The target was an RHS repeat domain-containing protein from Cronobacter.

Target sequence: MSATTWQYEYNARGDVVALTDPKGGVTRFEWNEQGDLVQQTDALNNTHRFWWNERGQLVRDEDCSGNQS

Starting nanobody (VHH), numbered sequentially along the chain: QVQLQESGGGLVQAGGSLRLSCAASERTLSSYSVGWFRQAPGREREFLAQISWSDGSTYYAESVKDRTTISRDNAKNTVYLEMNNLNADDTGIYFCAATYAPGVTPEKLYLYWGQGTQVTVSS

Co-folded model of the target and the binder:
Amino acid sequence: MSATTWQYEYNARGDVVALTDPKGGVTRFEWNEQGDLVQQTDALNNTHRFWWNERGQLVRDEDCSGNQS
Amino acid sequence: QVQLQESGGGLVQAGGSLRLSCAASERTLSSYSVGWFRQAPGREREFLAQISWSDGSTYYAESVKDRTTISRDNAKNTVYLEMNNLNADDTGIYFCAATYAPGVTPEKLYLYWGQGTQVTVSS
């Protein structure tokens, strides 16, 4: 069995910007200047966008079709 | 938005087992991975286990994988954590949390958090 690991890439601030699964699929993460996660895109190009209030609470989670979950 | 609620905490004898539930209200978990974390007094929050809702794949922290099981019940929108052979170092507040990516261990990538449930291990 070959080693299967999850691989992380980080920006200069130390936040995860990409995660590669053992099959090579890449999920990408975008962060704002406050350090909040604002976007995630999976290996199939499905995207979620996130909005946070000033208290750091998630107030909106929108998929690529505009559906909120 | 998913709301998460942990239950099943309490006092447990050393050598015993814990069984925790993480129930999601009103929403399906079909697009999420759900993880369990714990926080011992004076310590940082520690990743324990994750299950991907879509395919049921699991991922465990090495420190607990030999005695820990994460599972799900799709009909009840609930994720479970079992841990055996408990000792005093397992005392802490246990949290469930949700994210969209499988294999996620850093807590900053988890979007939705429960309030936590206390587990206390006594001799």

All structures were computed rather than measured, so every effect on binding is a prediction.

The first variant changed lysine 108 to arginine in the binder's CDR3 loop and scored about level with the starting design. Lys108 formed a salt bridge with target Asp15 and lay against target Trp31. Arg108, also long and positively charged, kept both contacts and added a hydrogen bond to the backbone of target Gly35, without evident benefit. The starting design remained the template, the running best on which each variant was built.

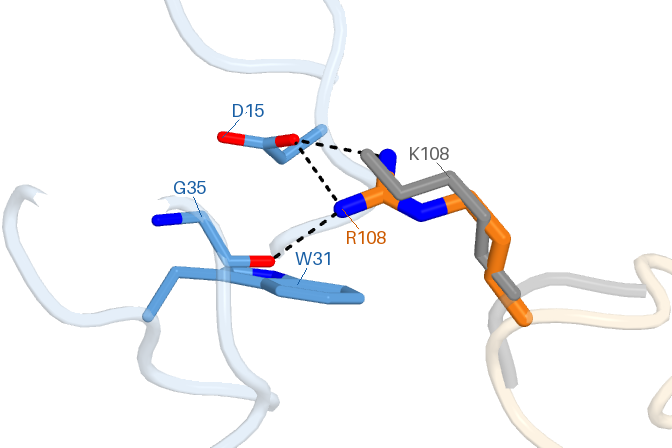
Lysine 108 to arginine, with the old side chain in gray, the new one in orange and target Asp15, Trp31 and Gly35 in blue. The close-ups each come from a single predicted structure, whose polar contacts are dashed; the text counts only contacts that most of the models share.

Changing alanine 101 to methionine, valine 104 to phenylalanine and leucine 111 to phenylalanine, all in CDR3, was expected to reduce affinity. Ala101 and Val104 had only grazed the target, whereas Leu111 had rested against target Phe50 and Trp52. All three replacements added bulk, so crowding was plausible, but the variant could not be placed reliably on the target and was dropped.

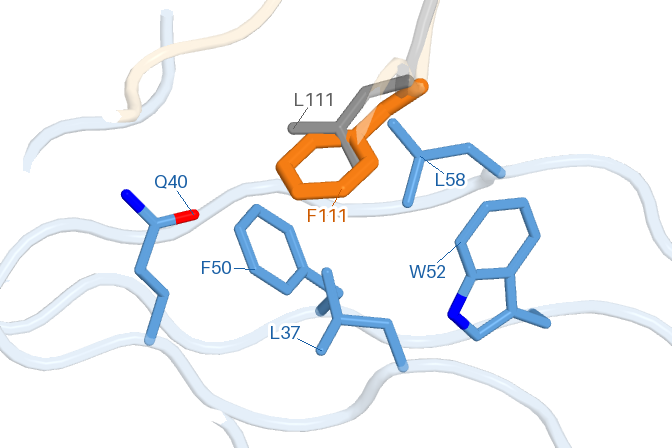
Leucine 111 to phenylalanine, overlaid on the template's pose near target Leu37, Phe50, Trp52 and Leu58.

A variant combining tyrosine 100 to lysine, alanine 101 to glutamate and glycine 103 to leucine scored below the template. In CDR3, Tyr100 had packed against target His48, Phe50 and Asp61 and hydrogen-bonded to Asp61, while the Gly103 backbone had bonded to target Tyr8. No dependable complex emerged. Lost ring packing, new charges near aromatic residues or reduced backbone freedom could each have contributed.

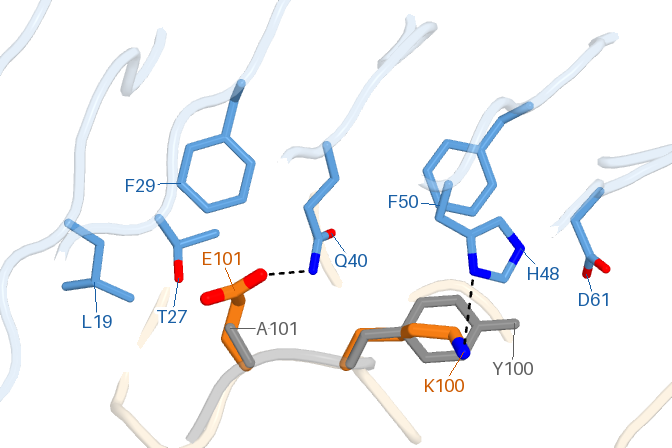
Tyrosine 100 to lysine and alanine 101 to glutamate, with target Phe29, Gln40, His48, Phe50 and Asp61.

With proline 102 to aspartate, leucine 111 to serine and tyrosine 112 to arginine, predicted affinity fell. These CDR3 residues had covered hydrophobic parts of the target: Pro102 met Trp6, Leu111 met Phe50 and Trp52, and Tyr112 met Leu58 while hydrogen-bonding to Asp61. Polar and charged side chains probably suited those surfaces poorly, although their own contacts could not be established.

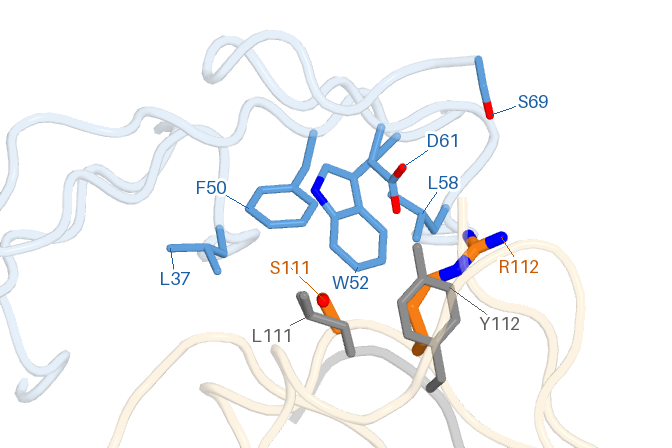
Leucine 111 to serine and tyrosine 112 to arginine, beside target Phe50, Trp52, Leu58 and Asp61.

The single replacement of valine 104 to methionine was predicted to be harmless but offered no clear gain. Val104 had lightly brushed target Tyr8 and Leu19, and Met104 hydrogen-bonded to Tyr8 through its backbone, a contact that requires no particular side chain. The position apparently had room for a longer, flexible residue, but the template was kept.

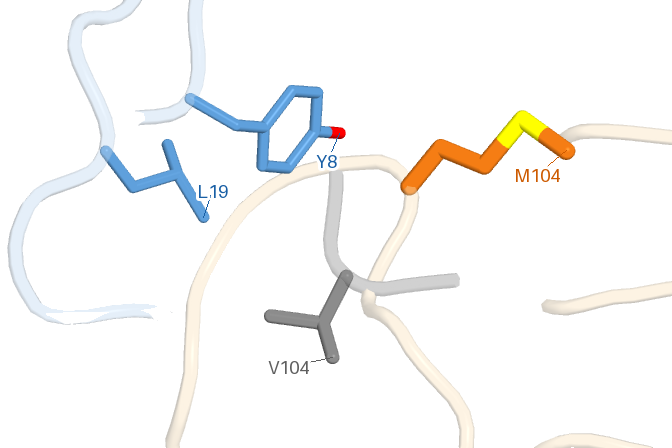
Valine 104 to methionine, next to target Tyr8 and Leu19.

The variant carrying tyrosine 100 to tryptophan was expected to be a weaker binder. Tryptophan preserved aromatic character but removed the hydroxyl available to target Asp61, and its larger double ring may have fitted poorly beside target His48 and Phe50. That explanation remained an inference, because the variant's position on the target was uncertain.

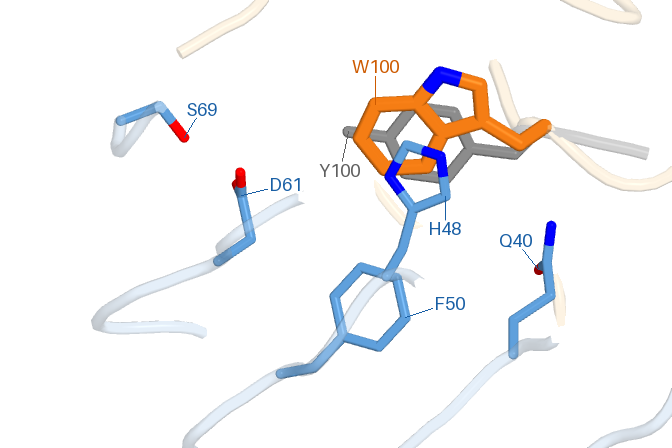
Tyrosine 100 to tryptophan, with target Gln40, His48, Phe50 and Asp61.

Together, proline 102 to tyrosine, glycine 103 to valine and threonine 105 to tryptophan were predicted to be harmful. In the template, Pro102 touched target Trp6, and the backbones of Gly103 and Thr105 hydrogen-bonded to target Tyr8. Proline and glycine often set the shape of a turn, so bulkier residues may have distorted this stretch of CDR3, though no trustworthy complex was available to show it.

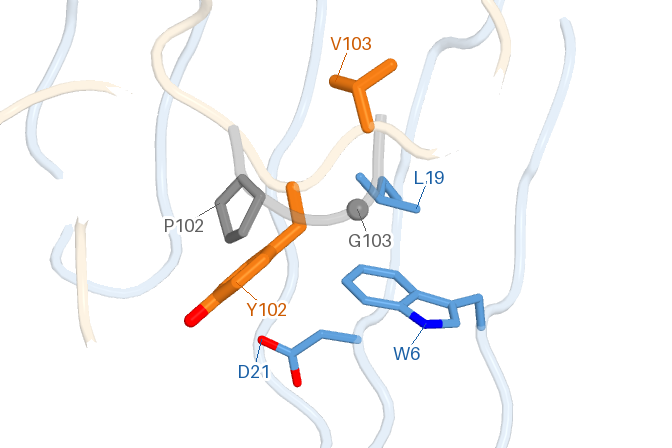
Proline 102 to tyrosine and glycine 103 to valine, near target Trp6, Leu19 and Asp21.

In CDR1, arginine 27 to lysine left predicted affinity essentially unchanged. Neither residue made a persistent contact with the target, and the positive charge was conserved. Elsewhere, binder Leu111 lost its packing against target Trp52 at no apparent cost. The replacement was not carried forward.

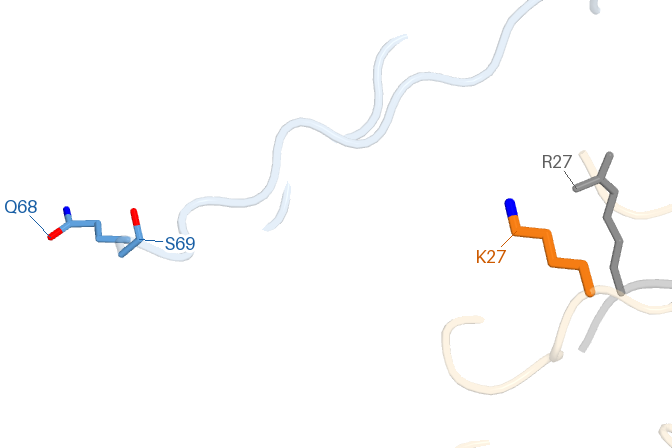
Arginine 27 to lysine, shown with target Gln68 and Ser69.

Changing leucine 109 to isoleucine in CDR3 was expected to enhance affinity. Leu109 sat in a hydrophobic patch formed by target Val16, Phe29 and Trp31; Ile109 retained these contacts and also reached target Leu37. Nearby, binder Pro106 shifted its packing from target Tyr8 to Val16. Isoleucine is the same size as leucine but branches closer to the backbone, which suggested a better match of shape. This variant became the template.

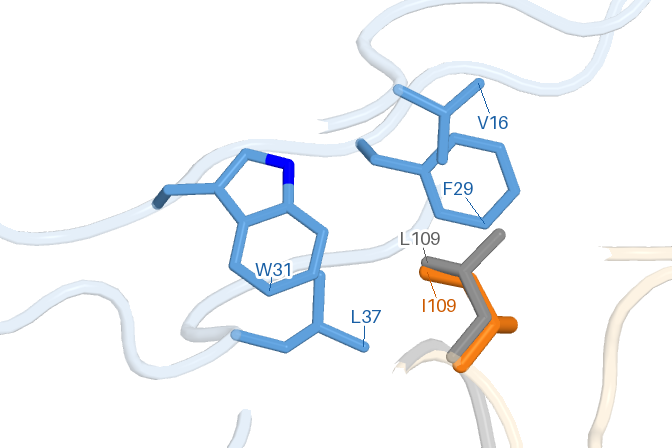
Leucine 109 to isoleucine, among target Val16, Phe29, Trp31 and Leu37.

A variant with tyrosine 112 to proline scored far below the new template. Tyr112 had lain against target Leu58 and Asp61 and hydrogen-bonded to the latter. Proline has neither the aromatic ring nor the hydroxyl, and it also restricts the backbone and removes its amide hydrogen. The modelling gave no reliable binding arrangement, so lost contacts could not be separated from distortion at the end of CDR3.

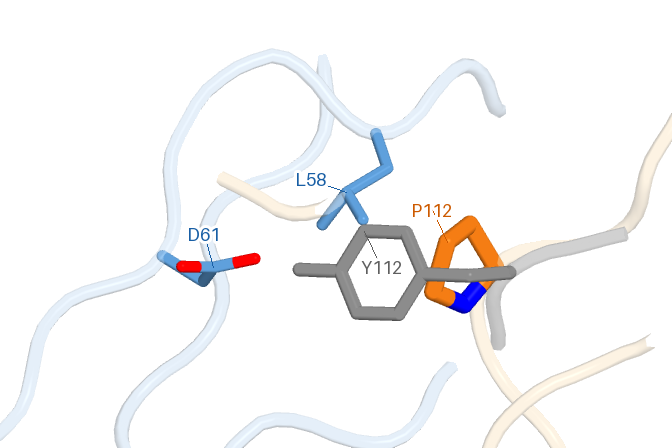
Tyrosine 112 to proline, beside target Leu58 and Asp61.

When tyrosine 59 to phenylalanine in CDR2 was combined with alanine 101 to threonine and valine 104 to methionine in CDR3, predicted affinity rose sharply. Phe59 still packed against target Trp6 but lacked the hydrogen bond that Tyr59 made to it in the template. Ala101 had rested on target Phe29, whereas Thr101, which carries a hydroxyl, hydrogen-bonded to target Gln40. Met104 kept the backbone bond to target Tyr8 that Val104 made in this template, and its longer side chain reached target Trp6.

The surrounding loop also adjusted. Binder Pro106 regained contact with target Tyr8, binder Tyr100 lost a backbone hydrogen bond to target Gln40, and binder Pro102 no longer lay against target Trp6 and Thr27. The new Thr101 bond and Met104 packing were plausible contributors, but no replacement could be credited individually, and Met104 alone had earlier been neutral. All three passed into the template.

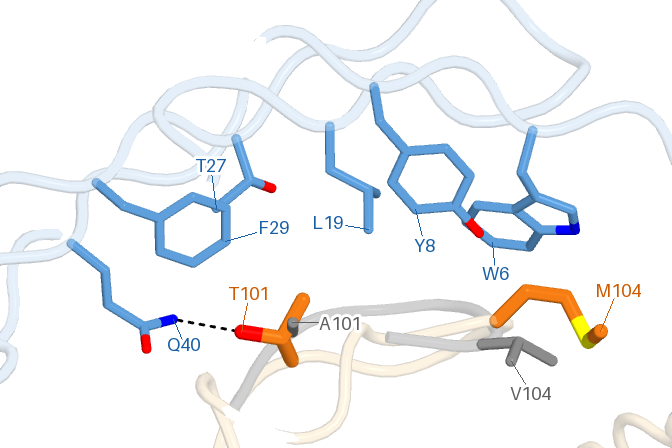
Alanine 101 to threonine and valine 104 to methionine, with target Trp6, Tyr8, Phe29 and Gln40.

The next variant, with phenylalanine 59 to glycine, tyrosine 100 to arginine and tyrosine 112 to threonine, was expected to be a much weaker binder. It removed the rings that had met target Trp6, His48, Phe50 and Leu58, along with the tyrosine hydroxyls near target Asp61. Arginine could in principle pair with that aspartate, but no credible complex was obtained, and the lost aromatic packing probably outweighed any such attraction.

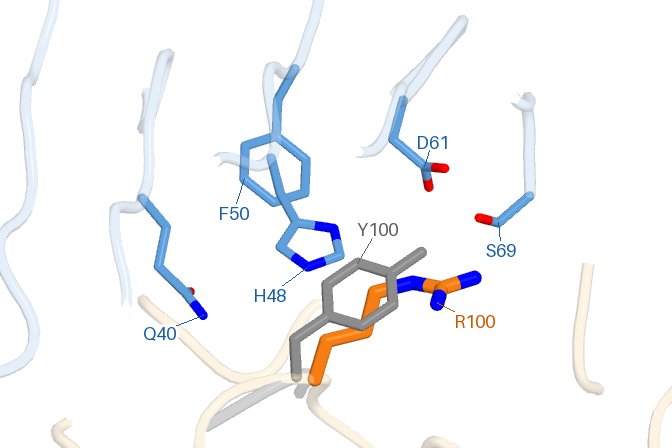
Tyrosine 100 to arginine, near target Gln40, His48, Phe50 and Asp61.

On its own, tyrosine 100 to histidine was predicted to be helpful. Like Tyr100, His100 packed against target His48, Phe50 and Asp61 and hydrogen-bonded to Asp61, so the contacts did not explain the gain. A compact polar ring may have fitted this site more comfortably, an interpretation consistent with the poorer result for the larger tryptophan. His100 was incorporated into the template.

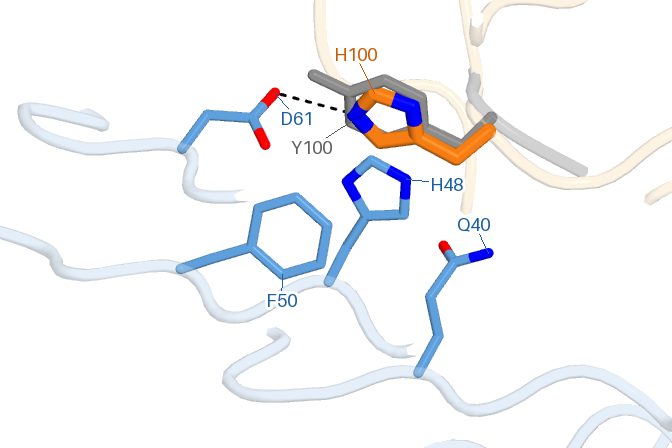
Tyrosine 100 to histidine, beside target Gln40, His48, Phe50 and Asp61.

Reverting phenylalanine 59 to tyrosine gave a variant that scored about the same as the template. Either ring lay against target Trp6, suggesting that the hydroxyl mattered little. The earlier gain from three simultaneous replacements therefore probably owed more to the CDR3 changes than to this one. The template retained Phe59.

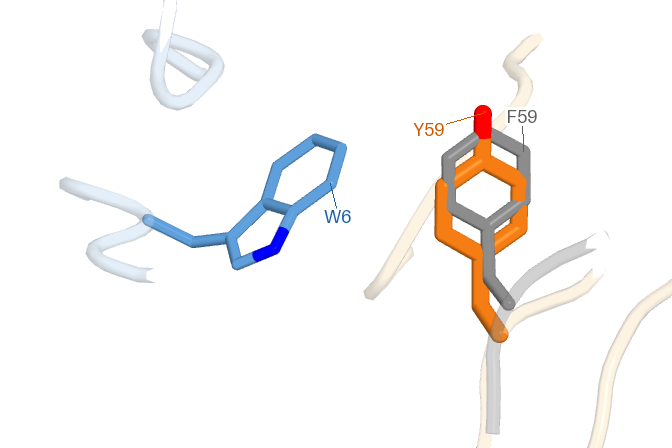
Phenylalanine 59 to tyrosine, next to target Trp6.

Changing proline 106 to valine in CDR3 was expected to reduce affinity. Pro106 had contacted target Tyr8 and Val16, whereas Val106 touched only Val16. Binder Met104 moved from target Trp6 to Leu19 and Phe29, and its backbone hydrogen bond to target Tyr8 gave way to one from binder Gly103. Binder His100 also lost its packing against target Asp61. These scattered shifts suggested that the rigid proline helped organize the loop, and it was kept.

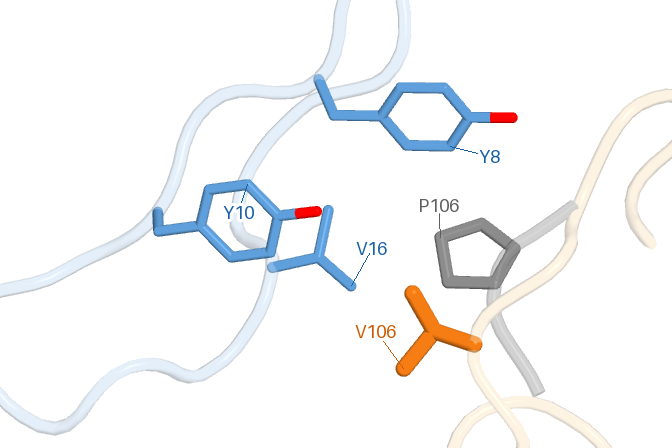
Proline 106 to valine, with target Tyr8, Tyr10 and Val16.

The combination of phenylalanine 59 to leucine, threonine 101 to alanine and threonine 105 to tyrosine scored far below the template. Leucine removed the aromatic ring facing target Trp6, and alanine shortened a residue that had touched target Phe29 and hydrogen-bonded to Gln40. Tyrosine added considerable bulk where Thr105 had only skimmed target Leu19. Any of these might have contributed, and the variant's contacts remained unresolved.

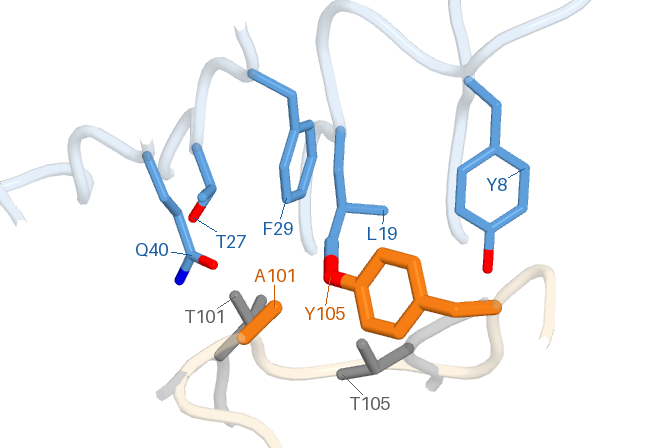
Threonine 101 to alanine and threonine 105 to tyrosine, near target Tyr8, Leu19, Phe29 and Gln40.

With proline 106 to tryptophan, predicted affinity fell steeply. The small proline ring had nestled against target Tyr8 and Val16, and no convincing placement was found for the tryptophan variant. Like valine, tryptophan released the backbone constraint, and its much greater size may also have crowded the site, which would account for the larger loss.

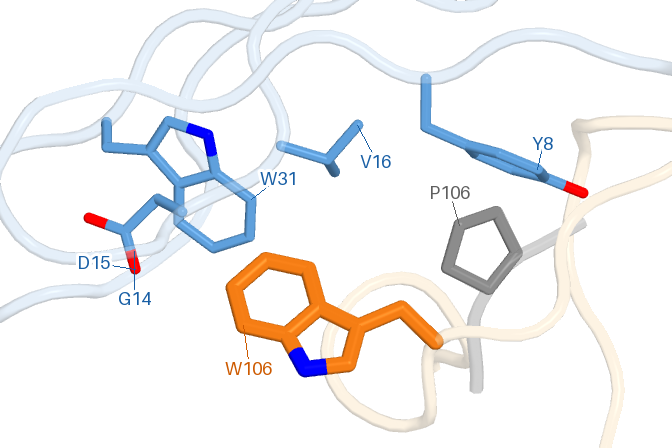
Proline 106 to tryptophan, among target Tyr8, Asp15, Val16 and Trp31.

The best design overall carried tyrosine 59 to phenylalanine, tyrosine 100 to histidine, alanine 101 to threonine, valine 104 to methionine and leucine 109 to isoleucine. It was expected to be a much stronger binder than the starting nanobody, and its interface was modelled with confidence.

Final sequence: QVQLQESGGGLVQAGGSLRLSCAASERTLSSYSVGWFRQAPGREREFLAQISWSDGSTFYAESVKDRTTISRDNAKNTVYLEMNNLNADDTGIYFCAATHTPGMTPEKIYLYWGQGTQVTVSS

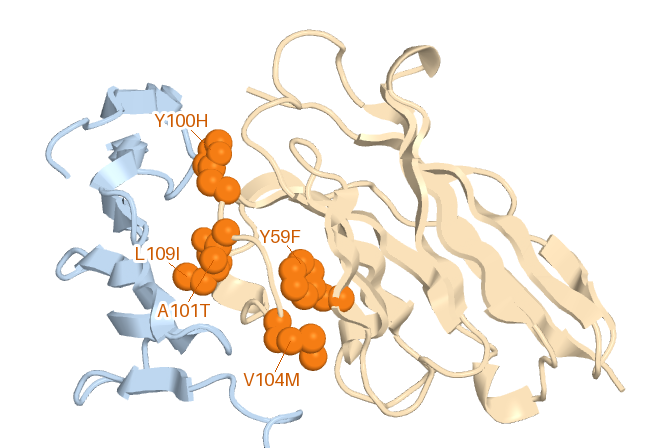
The whole final complex, with the target in pale blue, the binder in pale orange and the side chains that differ from the start as orange spheres.

Taken together, the predictions favored a binder whose CDR3 covered the aromatic and aliphatic residues of the target's strands and adjoining loops with closely fitting side chains. Isoleucine was preferred to leucine at binder position 109, against target Val16, Phe29, Trp31 and Leu37, and proline was the best residue tried at 106, against target Tyr8 and Val16. Binder Leu111 covered target Leu37, Phe50, Trp52 and Leu58, although it was never varied alone. Target Trp6 was met by the binder's flexible Met104 and by an aromatic ring at CDR2 position 59, where phenylalanine and tyrosine served about equally.

Among the polar contacts, the predictions favored a compact, hydrogen-bonding ring at binder position 100, with histidine ahead of tyrosine, and retention of Tyr112. Both residues engaged target Asp61, as did binder Tyr32 of CDR1 in the final model, while framework Gln1 bonded to the backbone of target Val59. The best design also placed a small hydroxyl-bearing residue at 101, facing target Gln40, and a positive charge at 108, where lysine or arginine paired with target Asp15. The predictions disfavored tryptophan at 100, valine or tryptophan at 106 and proline at 112, as well as combined replacements that loaded CDR3 with bulk or exchanged its packing residues for charged or small polar ones.